# A nanobody against a Bacillota PTS EIIB protein

The target is a PTS EIIB type-4 domain-containing protein from Bacillota.

Target sequence, possibly one domain of the protein: MKNVFVRIDDRLLHGQVVVSWIPYLRAKEVVIADDEYANDEFISELIKSSGPEGVIVHVKTIDETAAYLSDDNQNKILVLLRSIEGIKKLIKKTKISSINIGGVGAAQGRKRYYNSIHLSDDELNILNDIANDNIYVEIRILPKDKAIIIKGN

Starting nanobody (VHH), numbered sequentially along the chain: QVQLVESGGGLVQAGGSLRLSCAASGFTFGPYYMAWFRRAPGKEREFVAYINGDDGSTEYTDSVKGRFTISRDHAKNTVSLQMNSLRPEDTAVYYCAKAIYVDNPWRVYWGQGTRVTVSA

All structures and outcomes here come from computing and comparing predicted interfaces, and none is measured.

## CDR1 and CDR3 around target F42

The binder is first altered by Y33S, in CDR1, and its predicted grip on the target is greatly loosened. In the starting design the tyrosine lies against target F42 and L46, two hydrophobic side chains one helical turn apart. With serine, the nanobody can no longer be placed on the target with confidence. The likely reason is that a short, polar side chain cannot cover the surface that the ring covers. The starting design remains the best so far.

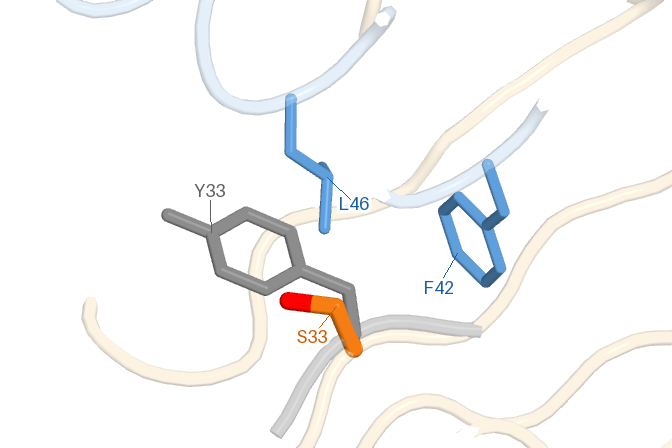
Y33S is laid onto the earlier design's pose, with the old side chain in gray, the new one in orange, and target F42 and L46 in blue. Throughout, dashed lines are the polar contacts of just the one model drawn; a bond that most other predictions lack is treated as absent in the text.

Swap in V108W, in CDR3, and the nanobody ends up a far weaker binder in the prediction. The valine sits against target F42 and I43, whereas the tryptophan variant finds no convincing binding mode. An indole is much larger than a valine side chain, and there is probably no room for it so close to the helix. The change is dropped.

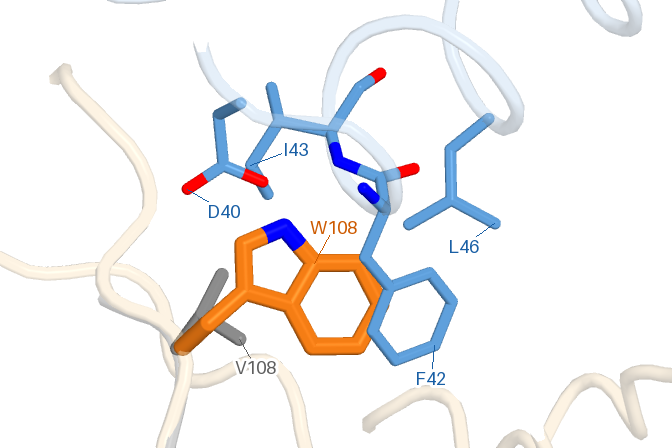
V108W is superimposed on the earlier design's pose, beside target D40, F42, I43 and L46.

## CDR1 and CDR2 along target F42, L46 and S49

In the CDR2 variant E59A, predicted binding is preserved. The glutamate only grazes target S49, and the alanine makes no consistent contact with the target. Losing both the charge and most of the side chain has little effect, which suggests that this position lies at the rim of the interface. With nothing gained, E59 stays.

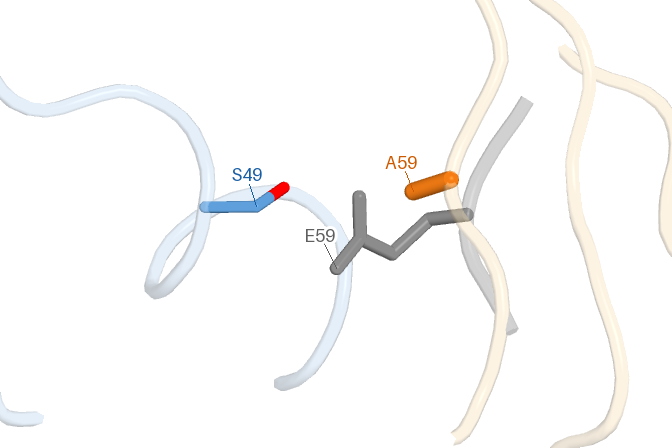
The binder's E59A change is shown with target S49.

The short version for Y33W: likely no change in binding. Tryptophan rests on target F42 and L46 just as tyrosine does. Elsewhere, binder Y50 picks up a contact with target E45, and binder W106 with target L46, but these bring no net advantage. A second kind of aromatic ring seems able to do the same job here, and the tyrosine is retained.

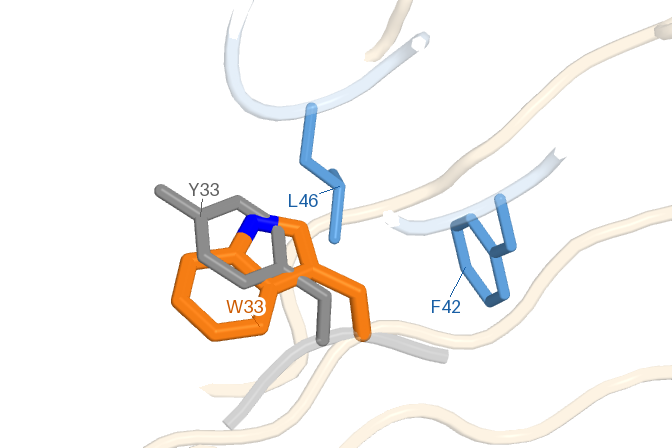
Y33W is shown next to target F42 and L46.

If Y50F, in CDR2, is tested, it should come out ahead of the best design so far. The tyrosine lies across target F42, L46 and S49 and makes a hydrogen bond to S49. Phenylalanine keeps the same neighbours and gives up that bond.

A hydroxyl has to shed water to enter an interface, and the hydrogen bond it makes there does not always repay the cost. That may be the case on this largely hydrophobic patch, where the plain ring supplies the packing without the penalty. Y50F is carried forward.

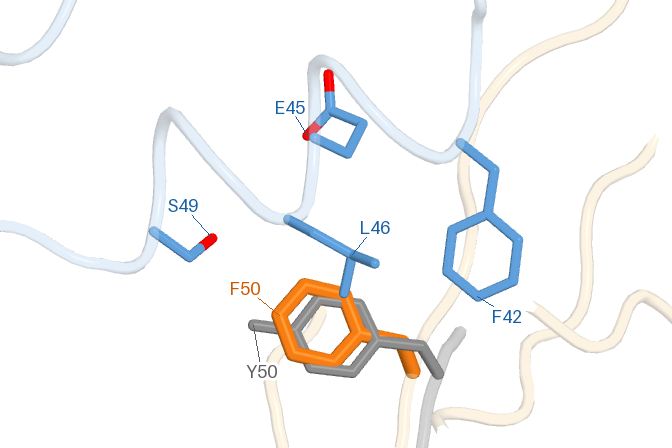
Y50F is shown among target F42, E45, L46 and S49.

The binder, now carrying F50, is altered by Y33L, and its modelled hold on the target becomes much looser. Where tyrosine covers target F42 and L46, leucine leaves the complex without a reliable arrangement. Hydrophobicity alone therefore seems insufficient. Taken with the serine and tryptophan variants, this points to a need for a broad, flat aromatic face at position 33, and Y33 stays.

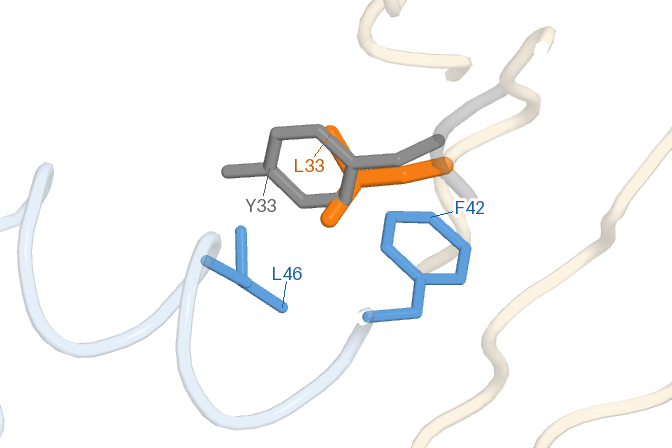
Y33L is drawn with target F42 and L46.

Put in E59R and the nanobody is expected to bind much like the best design so far. In that design the glutamate rests against target S49, and the arginine does the same. One might expect a positive charge to help against a site with so many acidic residues, but the arginine forms no salt bridge to any of them. The change is not kept.

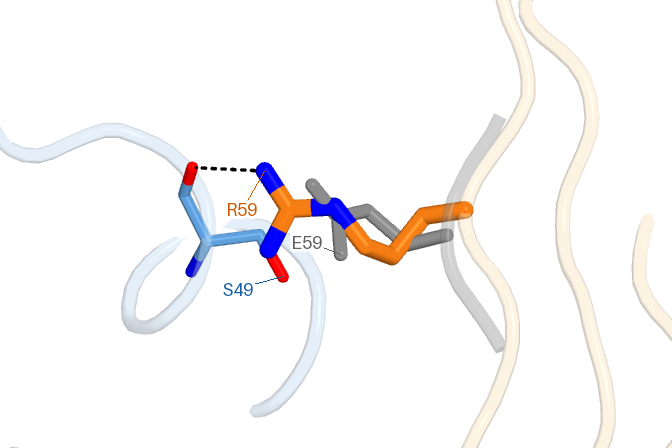
E59R is drawn beside target S49.

## CDR3 against target F42 and I43

For the variant A99S, computed binding is sharply diminished. Alanine and serine both touch target F42, so the contacts alone do not explain the loss. A plausible reading is that the added hydroxyl is buried beside the phenyl ring with no partner to replace the water it loses. The alanine is retained.

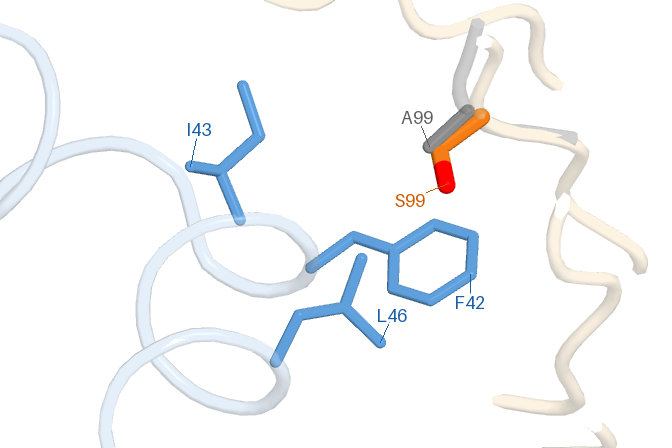
A99S is shown with target F42, I43 and L46.

For W106L, the short answer is likely worse binding. In the best design so far the tryptophan leans on target I43, and leucine keeps that contact. Since the partner is unchanged, the difference may lie in how much surface each side chain covers, the indole being considerably broader. W106 stays.

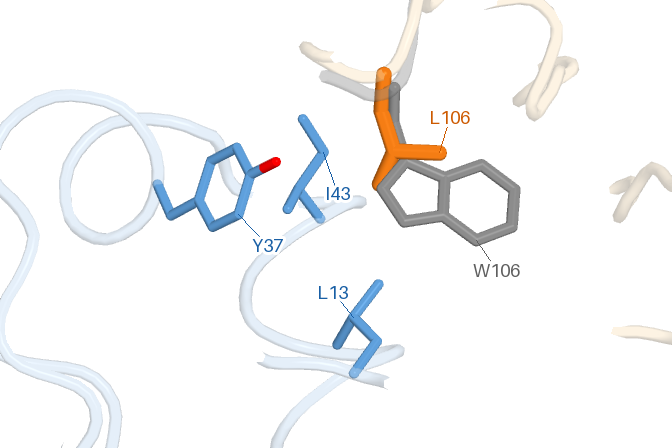
W106L is shown with target L13, Y37 and I43.

## The binder surface facing the target helix

If F50W is tested, it should fall behind the best design so far. Phenylalanine spans target F42, L46 and S49, while tryptophan holds on to L46 alone. The larger ring thus reaches less of the helix, probably because it must turn aside to fit. Position 33 accepts a tryptophan, but position 50 appears more particular about ring size, and F50 is kept.

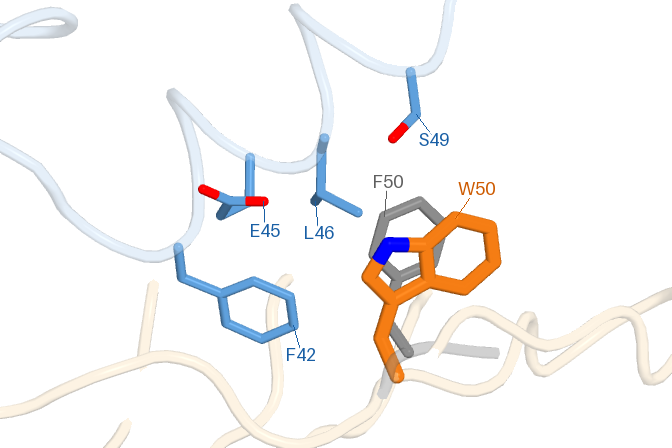
F50W is drawn against target F42, E45, L46 and S49.

Altering the binder by A35L, in CDR1, loosens its predicted grip severely. The alanine's methyl group meets target F42 directly, and with leucine there is no trustworthy placement of the nanobody. Binder A35, A97 and A99 all touch this same phenylalanine, so their small side chains probably form the floor of a pocket for it. Leucine would fill the space that the target's ring needs. The alanine stays.

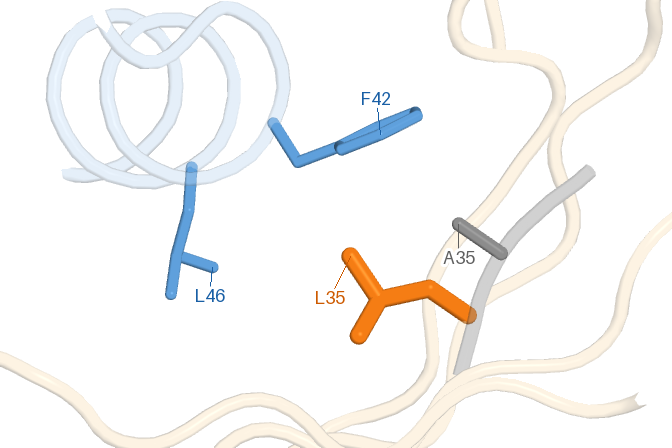
A35L is shown beside target F42 and L46.

Swap in E59L and the modelled binding ends up about level with that of the best design so far. The glutamate's contact with target S49 dwindles to a light touch from leucine. Small, positively charged and hydrophobic replacements have now all made little difference, as one would expect for a peripheral side chain that contributes little. E59 is left in place.

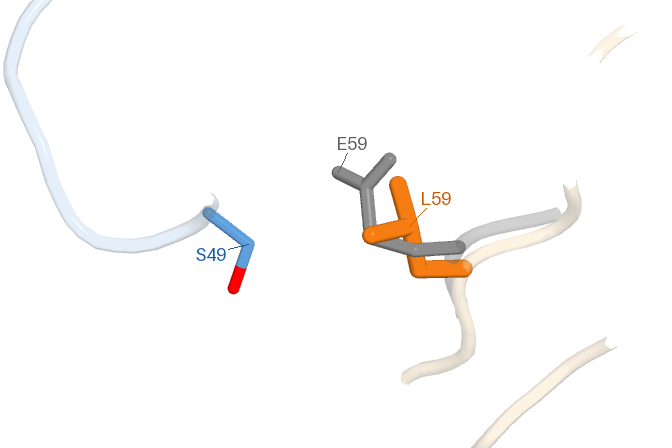
E59L is shown near target S49.

In the variant F50T, predicted binding is greatly reduced. The ring that lies over target F42, L46 and S49 is gone, and the docking becomes uncertain. Threonine is short, branched and partly polar, and presumably cannot span that stretch of helix. Of the residues tried here, a single six-membered ring seems the best fit, so phenylalanine remains.

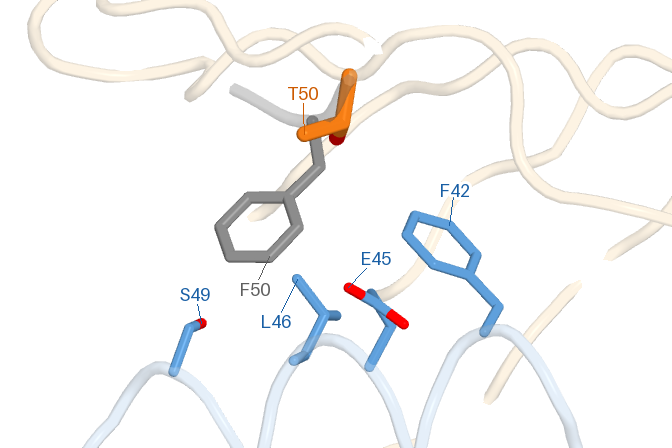
F50T is drawn with target F42, E45, L46 and S49.

## CDR3 beside target D40, F42 and I43

The short version for V108S: likely better binding. Valine touches target F42 and I43. Serine keeps I43, lets go of F42 and makes a hydrogen bond to target D40, a loop residue just before the helix. Its neighbours gain as well: binder W106 forms a backbone hydrogen bond with target Y37, and the binder's framework residue W110 now reaches target F42.

This hydroxyl has a carboxylate to pair with, whereas the serine tried at position 99 has no such partner. The smaller side chain may also let CDR3 settle closer to the target, which would agree with the poor showing of tryptophan here. The contacts cannot tell us which effect matters more. V108S is carried forward alongside Y50F.

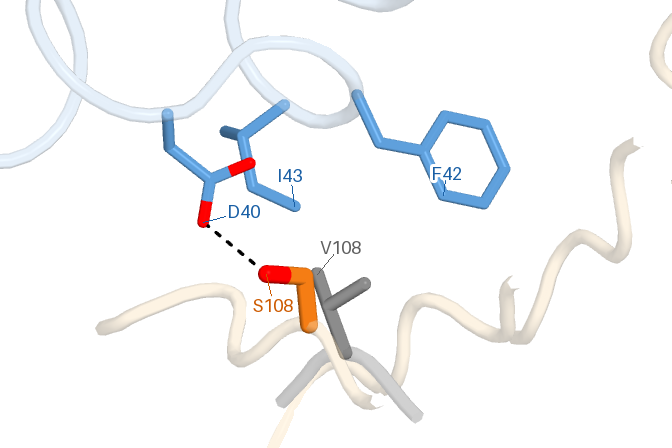
V108S is shown with target D40, F42 and I43.

If A99I is tested, it should come out far behind the best design so far. Alanine fits against target F42, but the isoleucine variant has no well-defined position on the target. A branched side chain probably crowds the pocket, as leucine seems to at position 35. Since both serine and isoleucine fare badly, position 99 appears to need a residue that is both small and nonpolar, and A99 stays.

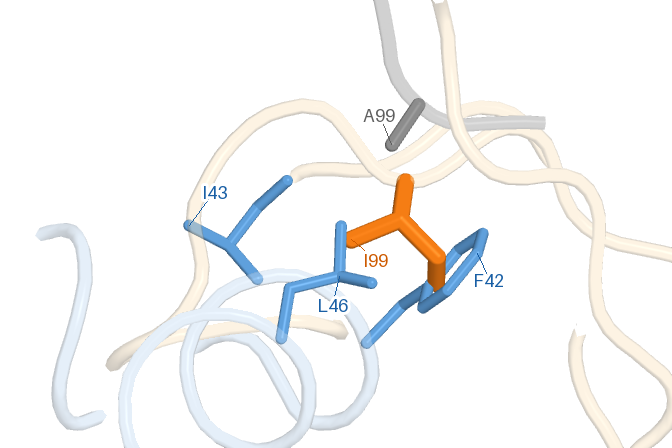
A99I is overlaid on the earlier design's pose, with target F42, I43 and L46.

## CDR3 near target E36, Y37 and R82

The binder is altered by P105R, and its predicted grip is thereby tightened. Proline only brushes target Y37 and R82. Arginine forms a salt bridge with target E36 and lies against target R82, although that brings two positive charges close together. The gain could come from the new contacts or from removing proline, whose ring restricts the backbone of the loop. P105R joins the best design so far.

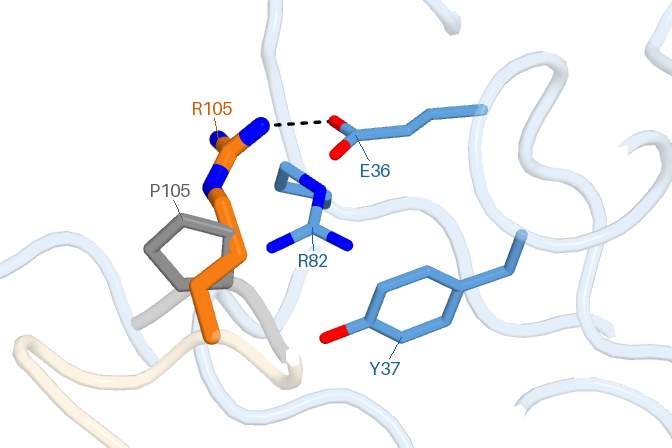
P105R is shown among target E36, Y37 and R82.

Swap in R105V and the nanobody is predicted to bind about as well as it does with arginine. The salt bridge to target E36 is lost, along with the close approach of like charges at target R82. Valine makes only glancing contact with target Y37 and R82, much as proline does.

The salt bridge is therefore not needed to keep the predicted gain, perhaps because the nearby repulsion offsets it. The contacts do not explain why valine should outdo proline, but greater backbone freedom would account for both replacements. Valine offers no further advantage, so R105 is kept.

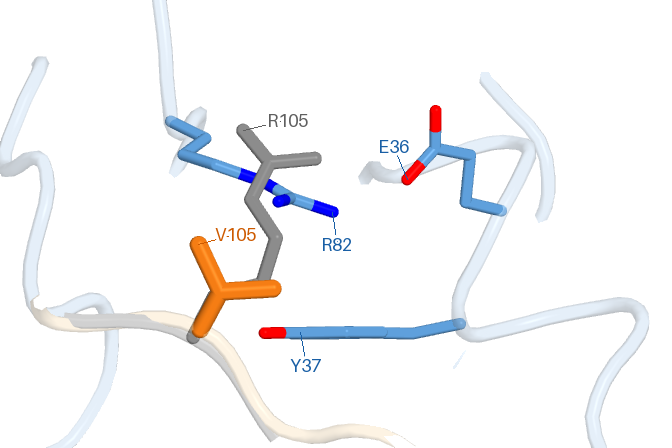
R105V is drawn with target E36, Y37 and R82.

## The whole interface

The best design overall is Y50F/V108S/P105R. It is predicted to bind far better than the starting nanobody, and its interface is modelled with confidence.

Final sequence: QVQLVESGGGLVQAGGSLRLSCAASGFTFGPYYMAWFRRAPGKEREFVAFINGDDGSTEYTDSVKGRFTISRDHAKNTVSLQMNSLRPEDTAVYYCAKAIYVDNRWRSYWGQGTRVTVSA

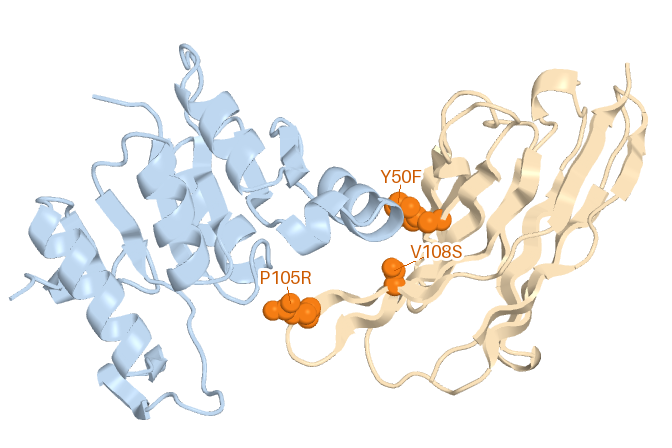
The final complex is shown with the target in pale blue, the binder in pale orange, and the side chains that differ from the start as orange spheres.

The predictions favor a binder that encloses target F42 and covers the neighbouring I43 and L46. Binder A35, A97 and A99 appear to leave room for the target's ring, while Y33, F37, F50 and W110 surround it with aromatic surfaces. Among the residues tried, positions 35 and 99 do best with alanine, position 33 with tyrosine or tryptophan, and position 50 with phenylalanine. Over target I43, binder position 106 prefers tryptophan to leucine.

Around that core, the predictions favor serine at binder position 108, within reach of target D40, and arginine or valine in place of proline at 105. Position 59 tolerates every replacement tried. In the framework, binder R45 forms a salt bridge with target E41 and binder F47 rests on target E45. Like binder F37, A97 and W110, these two are never varied, so their importance is inferred from contacts alone.

The changes to avoid, on these predictions, are added bulk at binder positions 35, 99 and 108, an unpaired hydroxyl at 99, an oversized ring at 50, and loss of the aromatic side chain at 33, 50 or 106.